The target was a CheY-like chemotaxis protein from Arcicella.

Target sequence: MKLNLLIVDDDKMVQTLHSIIAKKSGLTDSPINFADGQQAFDFIVNNHGDDAYLILLDINMPIMNGWELLEALQKQALKNQIYVVMVSSSIDQHDLDKASTYEQVISYVSKPLTKDILEGLKAQPQVKHFFEN

Starting nanobody, numbered sequentially rather than by an antibody scheme: QVQLQESGGGLVQPGGSLRLSCAASGFISPFAYLNWVRQAPGEGREWVSSISVKNGNTYYADSVKGRFTIARDNVKNTLYLLMDSLKSDDTAVYYCARGPNYFSTNPDYFESWGQGTQVTVSS

The predicted pose of the binder on its target:
């Protein structure tokens, strides 16, 4: 079972920075970038098999925002393991509480992502087995 | 902002037990990790144990596995450390600390700290 790292953020600079640090931290050799939730959704639902997805998900995006992507993925009843990390330029209590109601969301962090954030995510029990050995 | 206050430290003989408590007030992120950290005289801070607020998963330093148990009472907003089979090496000031929204054993990344409670293990 392959873990696909998706970076979903409409800011091209953020996509670039997060791709670089994801490679350096050993999350993946090949992160996949999307500028909106619809493109990410289409990729996931059309990519068959038993792949797992770790999604670094910005909230505010055009076309389909981060909350709308979460809702859409939940409704699809996919067999794939889907893990979401919400990534935001600011973190508030309302958004934290809202994100916690989604089972697929394993964390909520501020951007830009850092090495310590990514090392911590790799150690979370939901995903750590993808990074062992 | 969160405020943390430890209690329950004291003097105990080797092989004895203690329960530490950490009362928390204020907002705690549902994605945060709550931690116990200790500092022996003349030493740096040593991560001891963590619990995930979201799912209750627990983590322990190798030096305490099988002897210490971390637990949280969500209703009372209180973090506990049950310490069994205490050794002289466990002598330290014990702190509770709120970590960030990701797992870390590095106390430099912990964001809010209590004032500490002394645990002394001696015969």
């Amino acid at each position: 079972m392959k873990l696909n790292l998706l970076i979903v953020d409409d800011d091209k600079m953020v996509q670039t920075l997060h791709s670089i640090i994801a490679k350096k931290s050993g999350l993946t050799d090949s992160p996949i970038n999307f500028a909106d939730g619809q493109q990410a959704f289409d990729f996931i639902v059309n990519n068959h098999g038993d792949d797992a997805y770790l999604i670094l998900l910005d909230i505010n995006m055009p076309i389909m925002n981060g909350w709308e992507l979460l809702e859409a993925l939940q409704k699809q009843a996919l067999k794939n393991q889907i893990y979401v990390v919400m990534v935001s330029s600011s973190i508030d209590q309302h958004d934290l509480d809202k994100a916690s109601t989604y089972e697929q969301v394993i964390s909520y962090v501020s951007k830009p992502l850092t090495k310590d954030i990514l090392e911590g995510l790799k150690a979370q029990p939901q995903v750590k087995h993808f990074f062992e050995n | 902002q969160v405020q943390l206050q430890e209690s329950g430290g004291g003097l105990v003989q080797p092989g004895g037990s203690l329960r530490l408590s950490c009362a928390a007030s204020g907002f705690i992120s549902p994605f945060a990790y709550l931690n116990w950290v200790r500092q022996a005289p003349g030493e740096g801070r040593e991560w001891v144990s963590s619990i995930s607020v979201k799912n209750g998963n627990t983590y322990y330093a190798d030096s305490v596995k099988g002897r210490f148990t971390i637990a949280r009472d969500n209703v009372k907003n209180t973090l506990y450390l049950l310490m069994d089979s205490l050794k002289s090496d466990d002598t330290a000031v014990y702190y509770c600390a709120r970590g960030p929204n990701y797992f870390s054993t590095n106390p430099d990344y912990f964001e809010s700290w209590g004032q500490g409670t002394q645990v002394t293990v001696s015969s």

All structures and mutation effects described here were inferred from computational predictions, not measured.

## Round 1: positions 33 and 59

Mutations p.Tyr33Phe and p.Tyr59Ile replaced tyrosines that respectively hydrogen-bonded to target Gln124 from CDR1 and contacted target Pro125 from CDR2. Next to the starting nanobody, the variant was predicted to bind better, and it became the template. Phe33 lay against Gln124 without the hydrogen bond, while Ile59 retained the Pro125 contact. Nonpolar packing may suit this target loop, although neither mutation was tested alone.

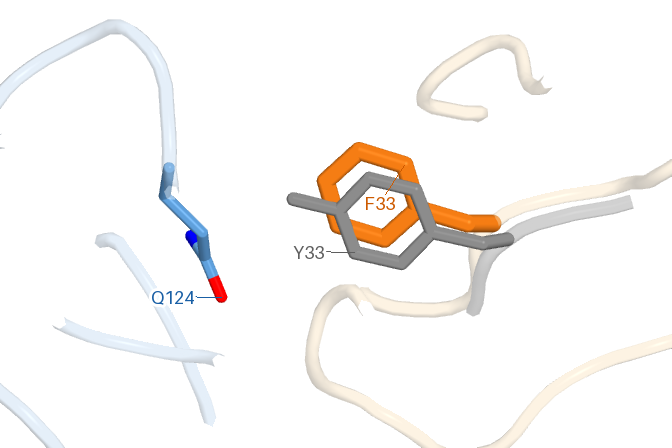
Mutation p.Tyr33Phe beside target Gln124, with the old side chain gray, the new one orange and the target blue. Only one of the repeated predictions is pictured each time, with dashes for its possible hydrogen bonds; the text follows the consensus of the predictions, so the two can differ.

## Round 2: positions 101 and 109

In CDR3, p.Asn101Leu was paired with p.Tyr109Ala. Asn101 had hydrogen-bonded to target Ser107 and the Tyr108 backbone, and Tyr109 had contacted target Asp116. In predicted binding, the template held a large advantage. Leu101 reached target Ile91 and Leu96 and kept its backbone bond to Ser107, but the Tyr108 bond and several CDR1 contacts disappeared. Leucine's side chain cannot hydrogen-bond to a strand edge, which plausibly contributed.

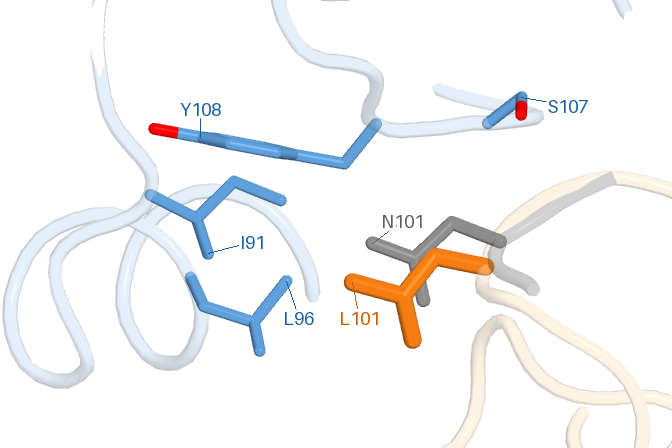
Mutation p.Asn101Leu with target Ile91, Leu96, Ser107 and Tyr108.

## Round 3: positions 101 and 103

Mutation p.Asn101Val replaced the same strand-binding asparagine, and p.Phe103Ile changed a residue that touched target Ala123 and bonded through its backbone to Gln124. Adding both was expected to make binding much weaker. The variant could not be placed reliably on the target, so its contacts offered no explanation.

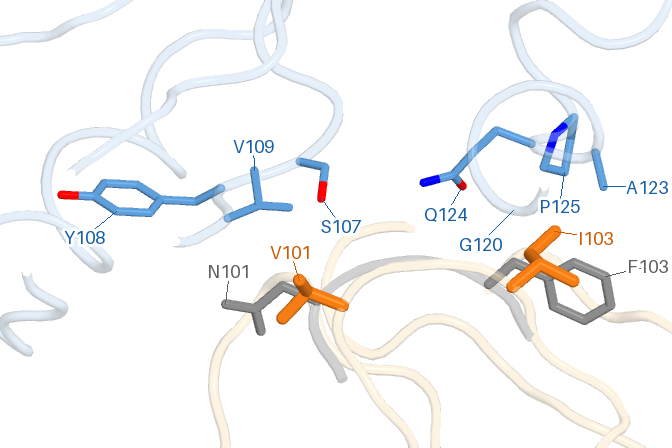
Mutations p.Asn101Val and p.Phe103Ile with target residues including Ser107, Tyr108, Ala123 and Gln124.

## Round 4: position 102

Mutation p.Tyr102Ala removed a CDR3 ring that rested against target Asp116 and Ile117 and hydrogen-bonded to the former. Compared with the template, the variant bound far worse in the model. Ala102 only grazed the target, and binder Phe103 lost its backbone bond to target Gln124. A methyl group was probably too small to pack against this helix and support the neighboring CDR3 backbone.

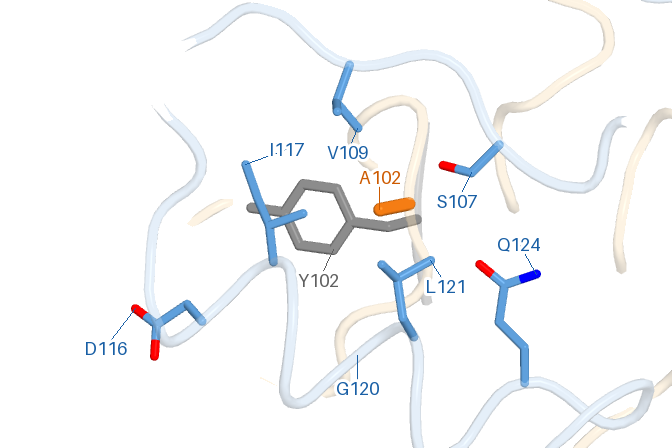
Mutation p.Tyr102Ala with target residues including Asp116, Ile117 and Gln124.

## Round 5: position 31

Mutation p.Phe31Trp enlarged a CDR1 ring seated among target Leu96, Ala99, Ser100 and Val105 through Tyr108. The predicted binding comparison strongly favored the template. Trp31 kept those neighbors and added a hydrogen bond to the Leu96 backbone, but binder Lys54 and Phe103 lost their hydrogen bonds to the target. The larger ring may have displaced the rest of the interface.

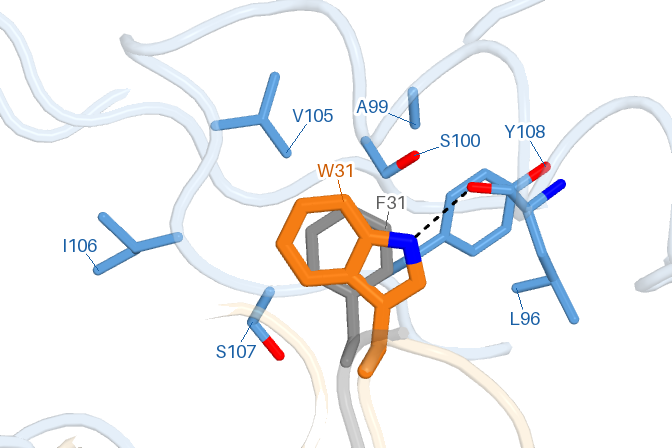
Mutation p.Phe31Trp with target Leu96, Ala99, Ser100 and Val105 through Tyr108.

## Round 6: positions 31 and 102

Mutations p.Phe31Ile and p.Tyr102Asn replaced the ring between target Leu96 and Tyr108 and the ring against target Asp116 and Ile117. Together they were predicted to weaken binding greatly. No dependable binding arrangement emerged, leaving the loss of both aromatic contacts a possible but unconfirmed cause.

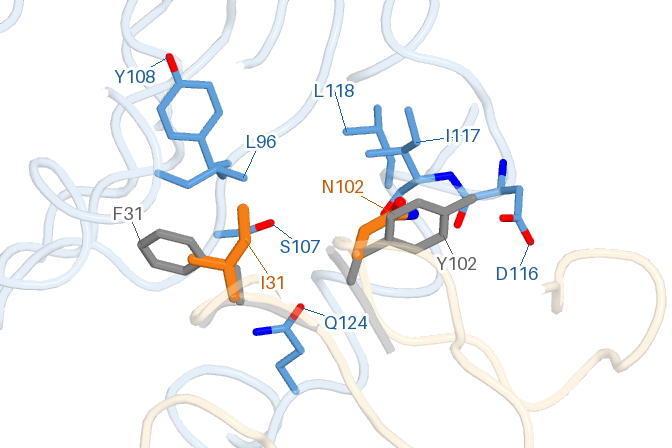
Mutations p.Phe31Ile and p.Tyr102Asn, overlaid on the template's pose, with target residues including Leu96, Tyr108, Asp116 and Ile117.

## Round 7: position 27

Mutation p.Phe27Tyr added a hydroxyl to a CDR1 ring lying on target Gln93 and Leu96. The variant was predicted to bind better than the template and replaced it. Tyr27 preserved both contacts and hydrogen-bonded to target Asp97 on the same helix. The gain likely came from reaching a carboxylate without sacrificing ring packing.

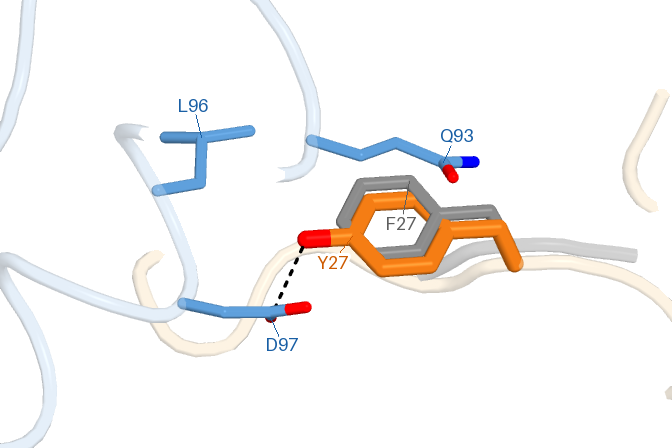
Mutation p.Phe27Tyr with target Gln93, Leu96 and Asp97.

## Round 8: positions 52 and 57

In CDR2, p.Ser52Trp changed a residue with no persistent target contact, and p.Asn57Asp changed one touching target Pro125. In predicted binding, the advantage went to the variant, and both mutations were carried forward. Trp52 reached target Ile106 and Gln126, while Asp57 stayed on Pro125 and hydrogen-bonded to Gln126. The added ring surface, the carboxylate's strength as a hydrogen-bond acceptor, or both could have helped.

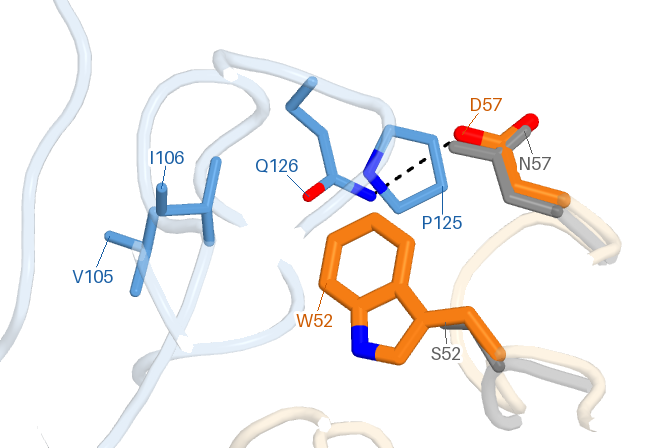
Mutations p.Ser52Trp and p.Asn57Asp with target Val105, Ile106, Pro125 and Gln126.

## Round 9: position 52

Mutation p.Trp52Asn removed the new ring from target Ile106 and Gln126. It was expected to leave binding about the same, and the template kept Trp52. Asn52 made no lasting contact, and the hydrogen bond to Gln126 passed from binder Asp57 to Asn55. The ring therefore seemed dispensable, perhaps because CDR2 could engage Gln126 in more than one way.

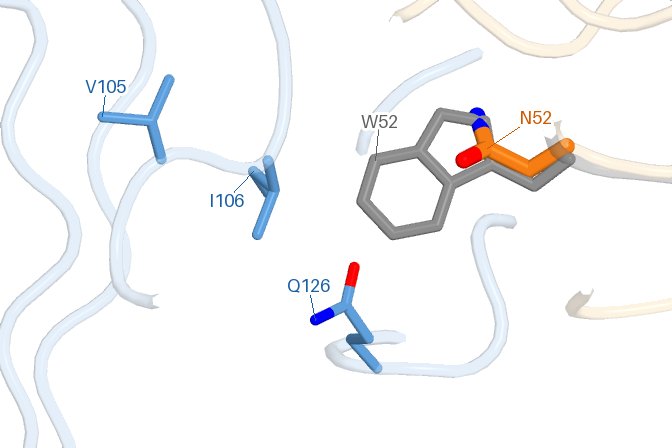
Mutation p.Trp52Asn with target Val105, Ile106 and Gln126.

## Round 10: position 109

Mutation p.Tyr109Gly deleted a CDR3 side chain resting on target Asp116. Next to the template, the variant was modelled to bind about equally well, and it was not adopted. Gly109 had no consistent target contact, suggesting that the tyrosine had contributed little. This also made p.Asn101Leu the likelier cause of the loss in round 2.

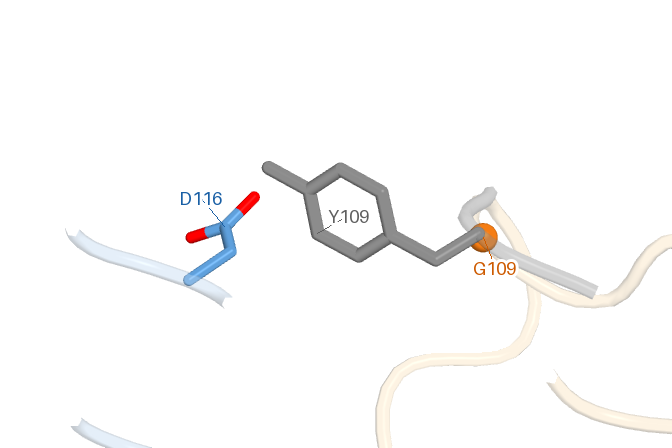
Mutation p.Tyr109Gly with target Asp116.

## Round 11: positions 59 and 109

Mutations p.Ile59Trp and p.Tyr109Lys altered residues touching target Pro125 and Asp116, respectively. Predicted binding favored the template. Trp59 remained on Pro125 and Lys109 formed a salt bridge with Asp116, but binder Asp57 lost its contacts and Phe103 its backbone hydrogen bond. Extra bulk at position 59 may have cost more than the charge pair supplied, although the effects were not separated.

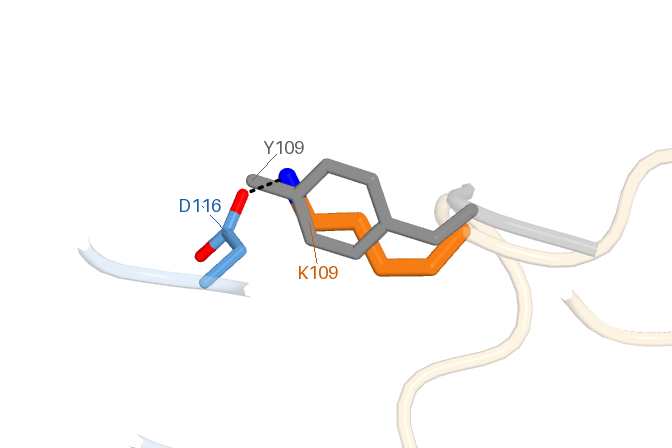
Mutation p.Tyr109Lys with target Asp116.

## Round 12: positions 29 and 54

Mutation p.Ser29Asn changed a CDR1 residue that only brushed target Leu96. Its partner, p.Lys54Asn, shortened a CDR2 residue that contacted target Ser100 and hydrogen-bonded to the backbone of target Tyr102 and Val105. Adding the pair was predicted to weaken binding. Asn29 settled against Leu96 while binder Tyr27 lost that contact, and Asn54 made neither backbone bond. Asparagine probably lacked the reach that let lysine donate to those carbonyls.

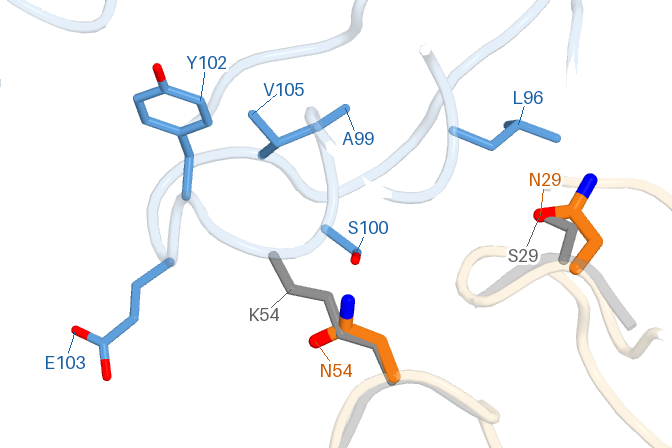
Mutations p.Ser29Asn and p.Lys54Asn with target residues including Leu96, Ser100, Tyr102 and Val105.

## Round 13: positions 54 and 103

Mutation p.Lys54Ile replaced the same backbone-binding lysine, and p.Phe103His changed the ring on target Ala123 and Gln124. Relative to the template, computed binding was far worse. Ile54 still touched target Ser100, but its side chain could donate no hydrogen bonds. His103 made only glancing contacts and lacked the backbone bond to Gln124. Losses at both sites may have contributed.

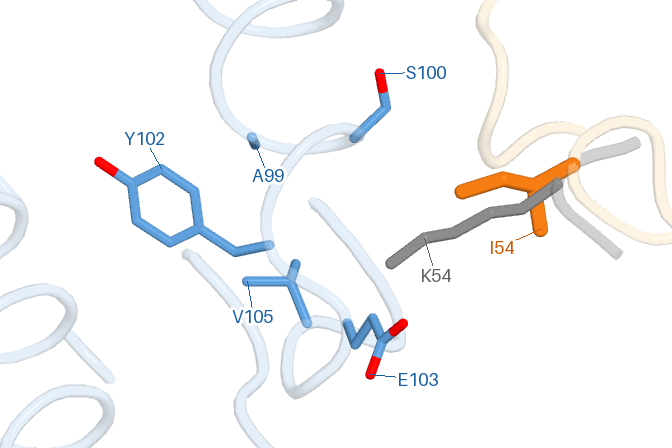
Mutation p.Lys54Ile with target Ala99, Ser100, Tyr102, Glu103 and Val105.

## Round 14: positions 27 and 31

Mutations p.Tyr27Arg and p.Phe31Ile replaced the ring on target Gln93, Leu96 and Asp97 and the ring between that helix and the target strand. The template had the advantage in predicted binding. Arg27 formed a salt bridge with Asp97 but gave up the tyrosine's packing, while Ile31 no longer reached target Ala99, Val105 or Ile106. The charge pair and rearranged contacts at binder Asn101 apparently did not offset the lost packing.

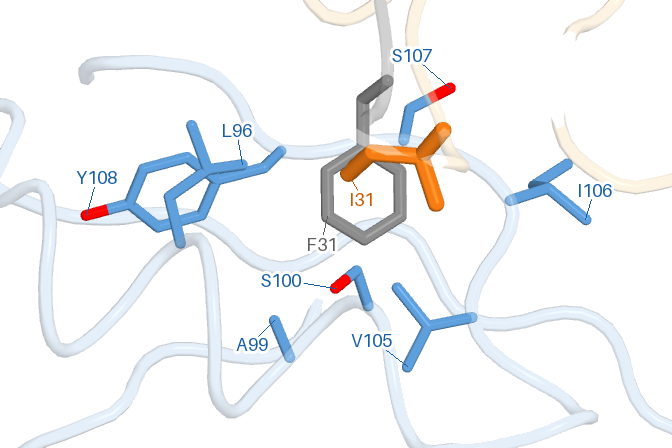
Mutation p.Phe31Ile with target Leu96, Ala99, Ser100 and Val105 through Tyr108.

## Round 15: positions 102 and 103

Mutations p.Tyr102His and p.Phe103Ile changed adjacent CDR3 rings, the first on target Asp116 and Ile117 and the second on Ala123 and Gln124. Introducing both was expected to make binding weaker. Both new residues kept those neighbors and reached target Gly120, and His102 hydrogen-bonded to Asp116. However, the backbone bond to Gln124 disappeared and binder Ile59 left target Pro125, losses that may have outweighed the additions.

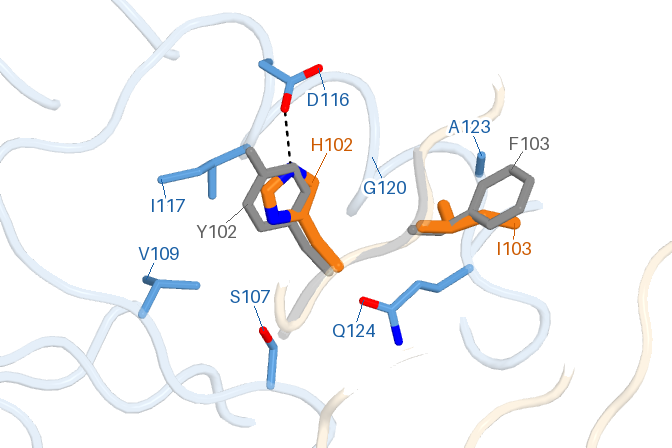
Mutations p.Tyr102His and p.Phe103Ile with target residues including Asp116, Ile117, Gly120, Ala123 and Gln124.

## Round 16: position 33

Mutation p.Phe33Thr removed the CDR1 ring covering target Gln124 and Pro125. Next to the template, the variant was predicted to bind worse. Thr33 made no sustained contact, and binder Trp52 shifted from target Ile106 and Gln126 to Gln124 and Pro125. Threonine was probably too short to cover this loop, and the shifted tryptophan an incomplete substitute.

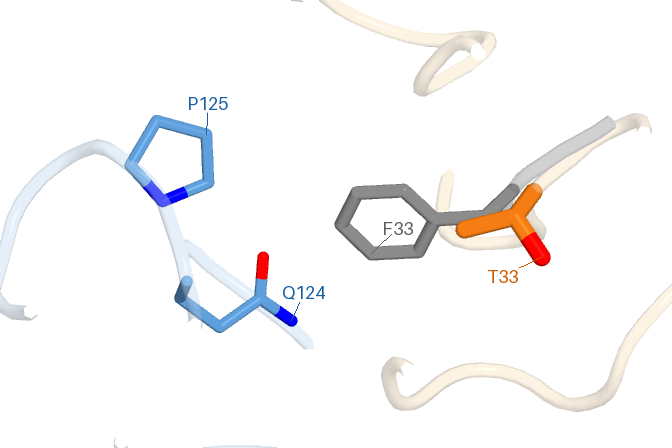
Mutation p.Phe33Thr with target Gln124 and Pro125.

## Final design and target preferences

The best design was the round 8 template, carrying p.Phe27Tyr, p.Tyr33Phe, p.Ser52Trp, p.Asn57Asp and p.Tyr59Ile. Its interface was confidently modelled, and its predicted binding was far better than that of the starting nanobody.

Final sequence: QVQLQESGGGLVQPGGSLRLSCAASGYISPFAFLNWVRQAPGEGREWVSSIWVKNGDTIYADSVKGRFTIARDNVKNTLYLLMDSLKSDDTAVYYCARGPNYFSTNPDYFESWGQGTQVTVSS

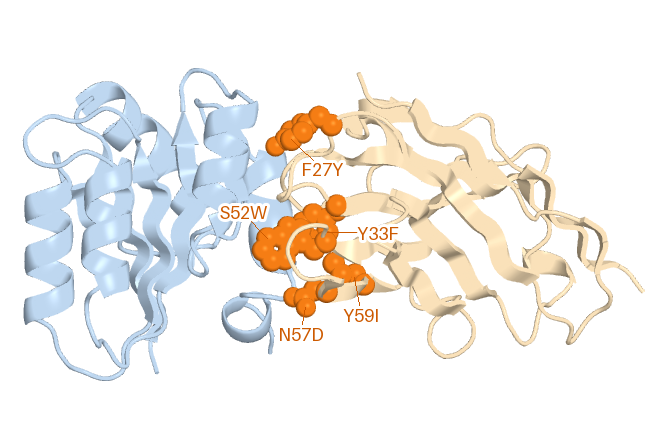
The final complex, with the target pale blue, the binder pale orange and the mutated side chains as orange spheres.

The predictions favored aromatic packing supported by hydrogen bonds to the target backbone. The interface appeared to rest on binder Phe31 between the target's Leu96 helix and strand, where tryptophan seemed too large, and on binder Tyr102 against target Asp116 and Ile117. Paired mutations also supported keeping a small amide at binder position 101, a long hydrogen-bond donor at 54 and phenylalanine at 103.

Around this core, the predictions favored tyrosine at 27 to reach target Asp97 and phenylalanine at 33 to cover target Gln124 and Pro125. Binder Asp57 and Ile59 suited that same loop, although neither was tested alone, while positions 52 and 109 tolerated smaller residues.

The changes to avoid were shrinking the core rings and removing the donors that reached the target backbone. New salt bridges to target Asp97 or Asp116 did not rescue predicted binding in variants that also lost existing packing and hydrogen bonds.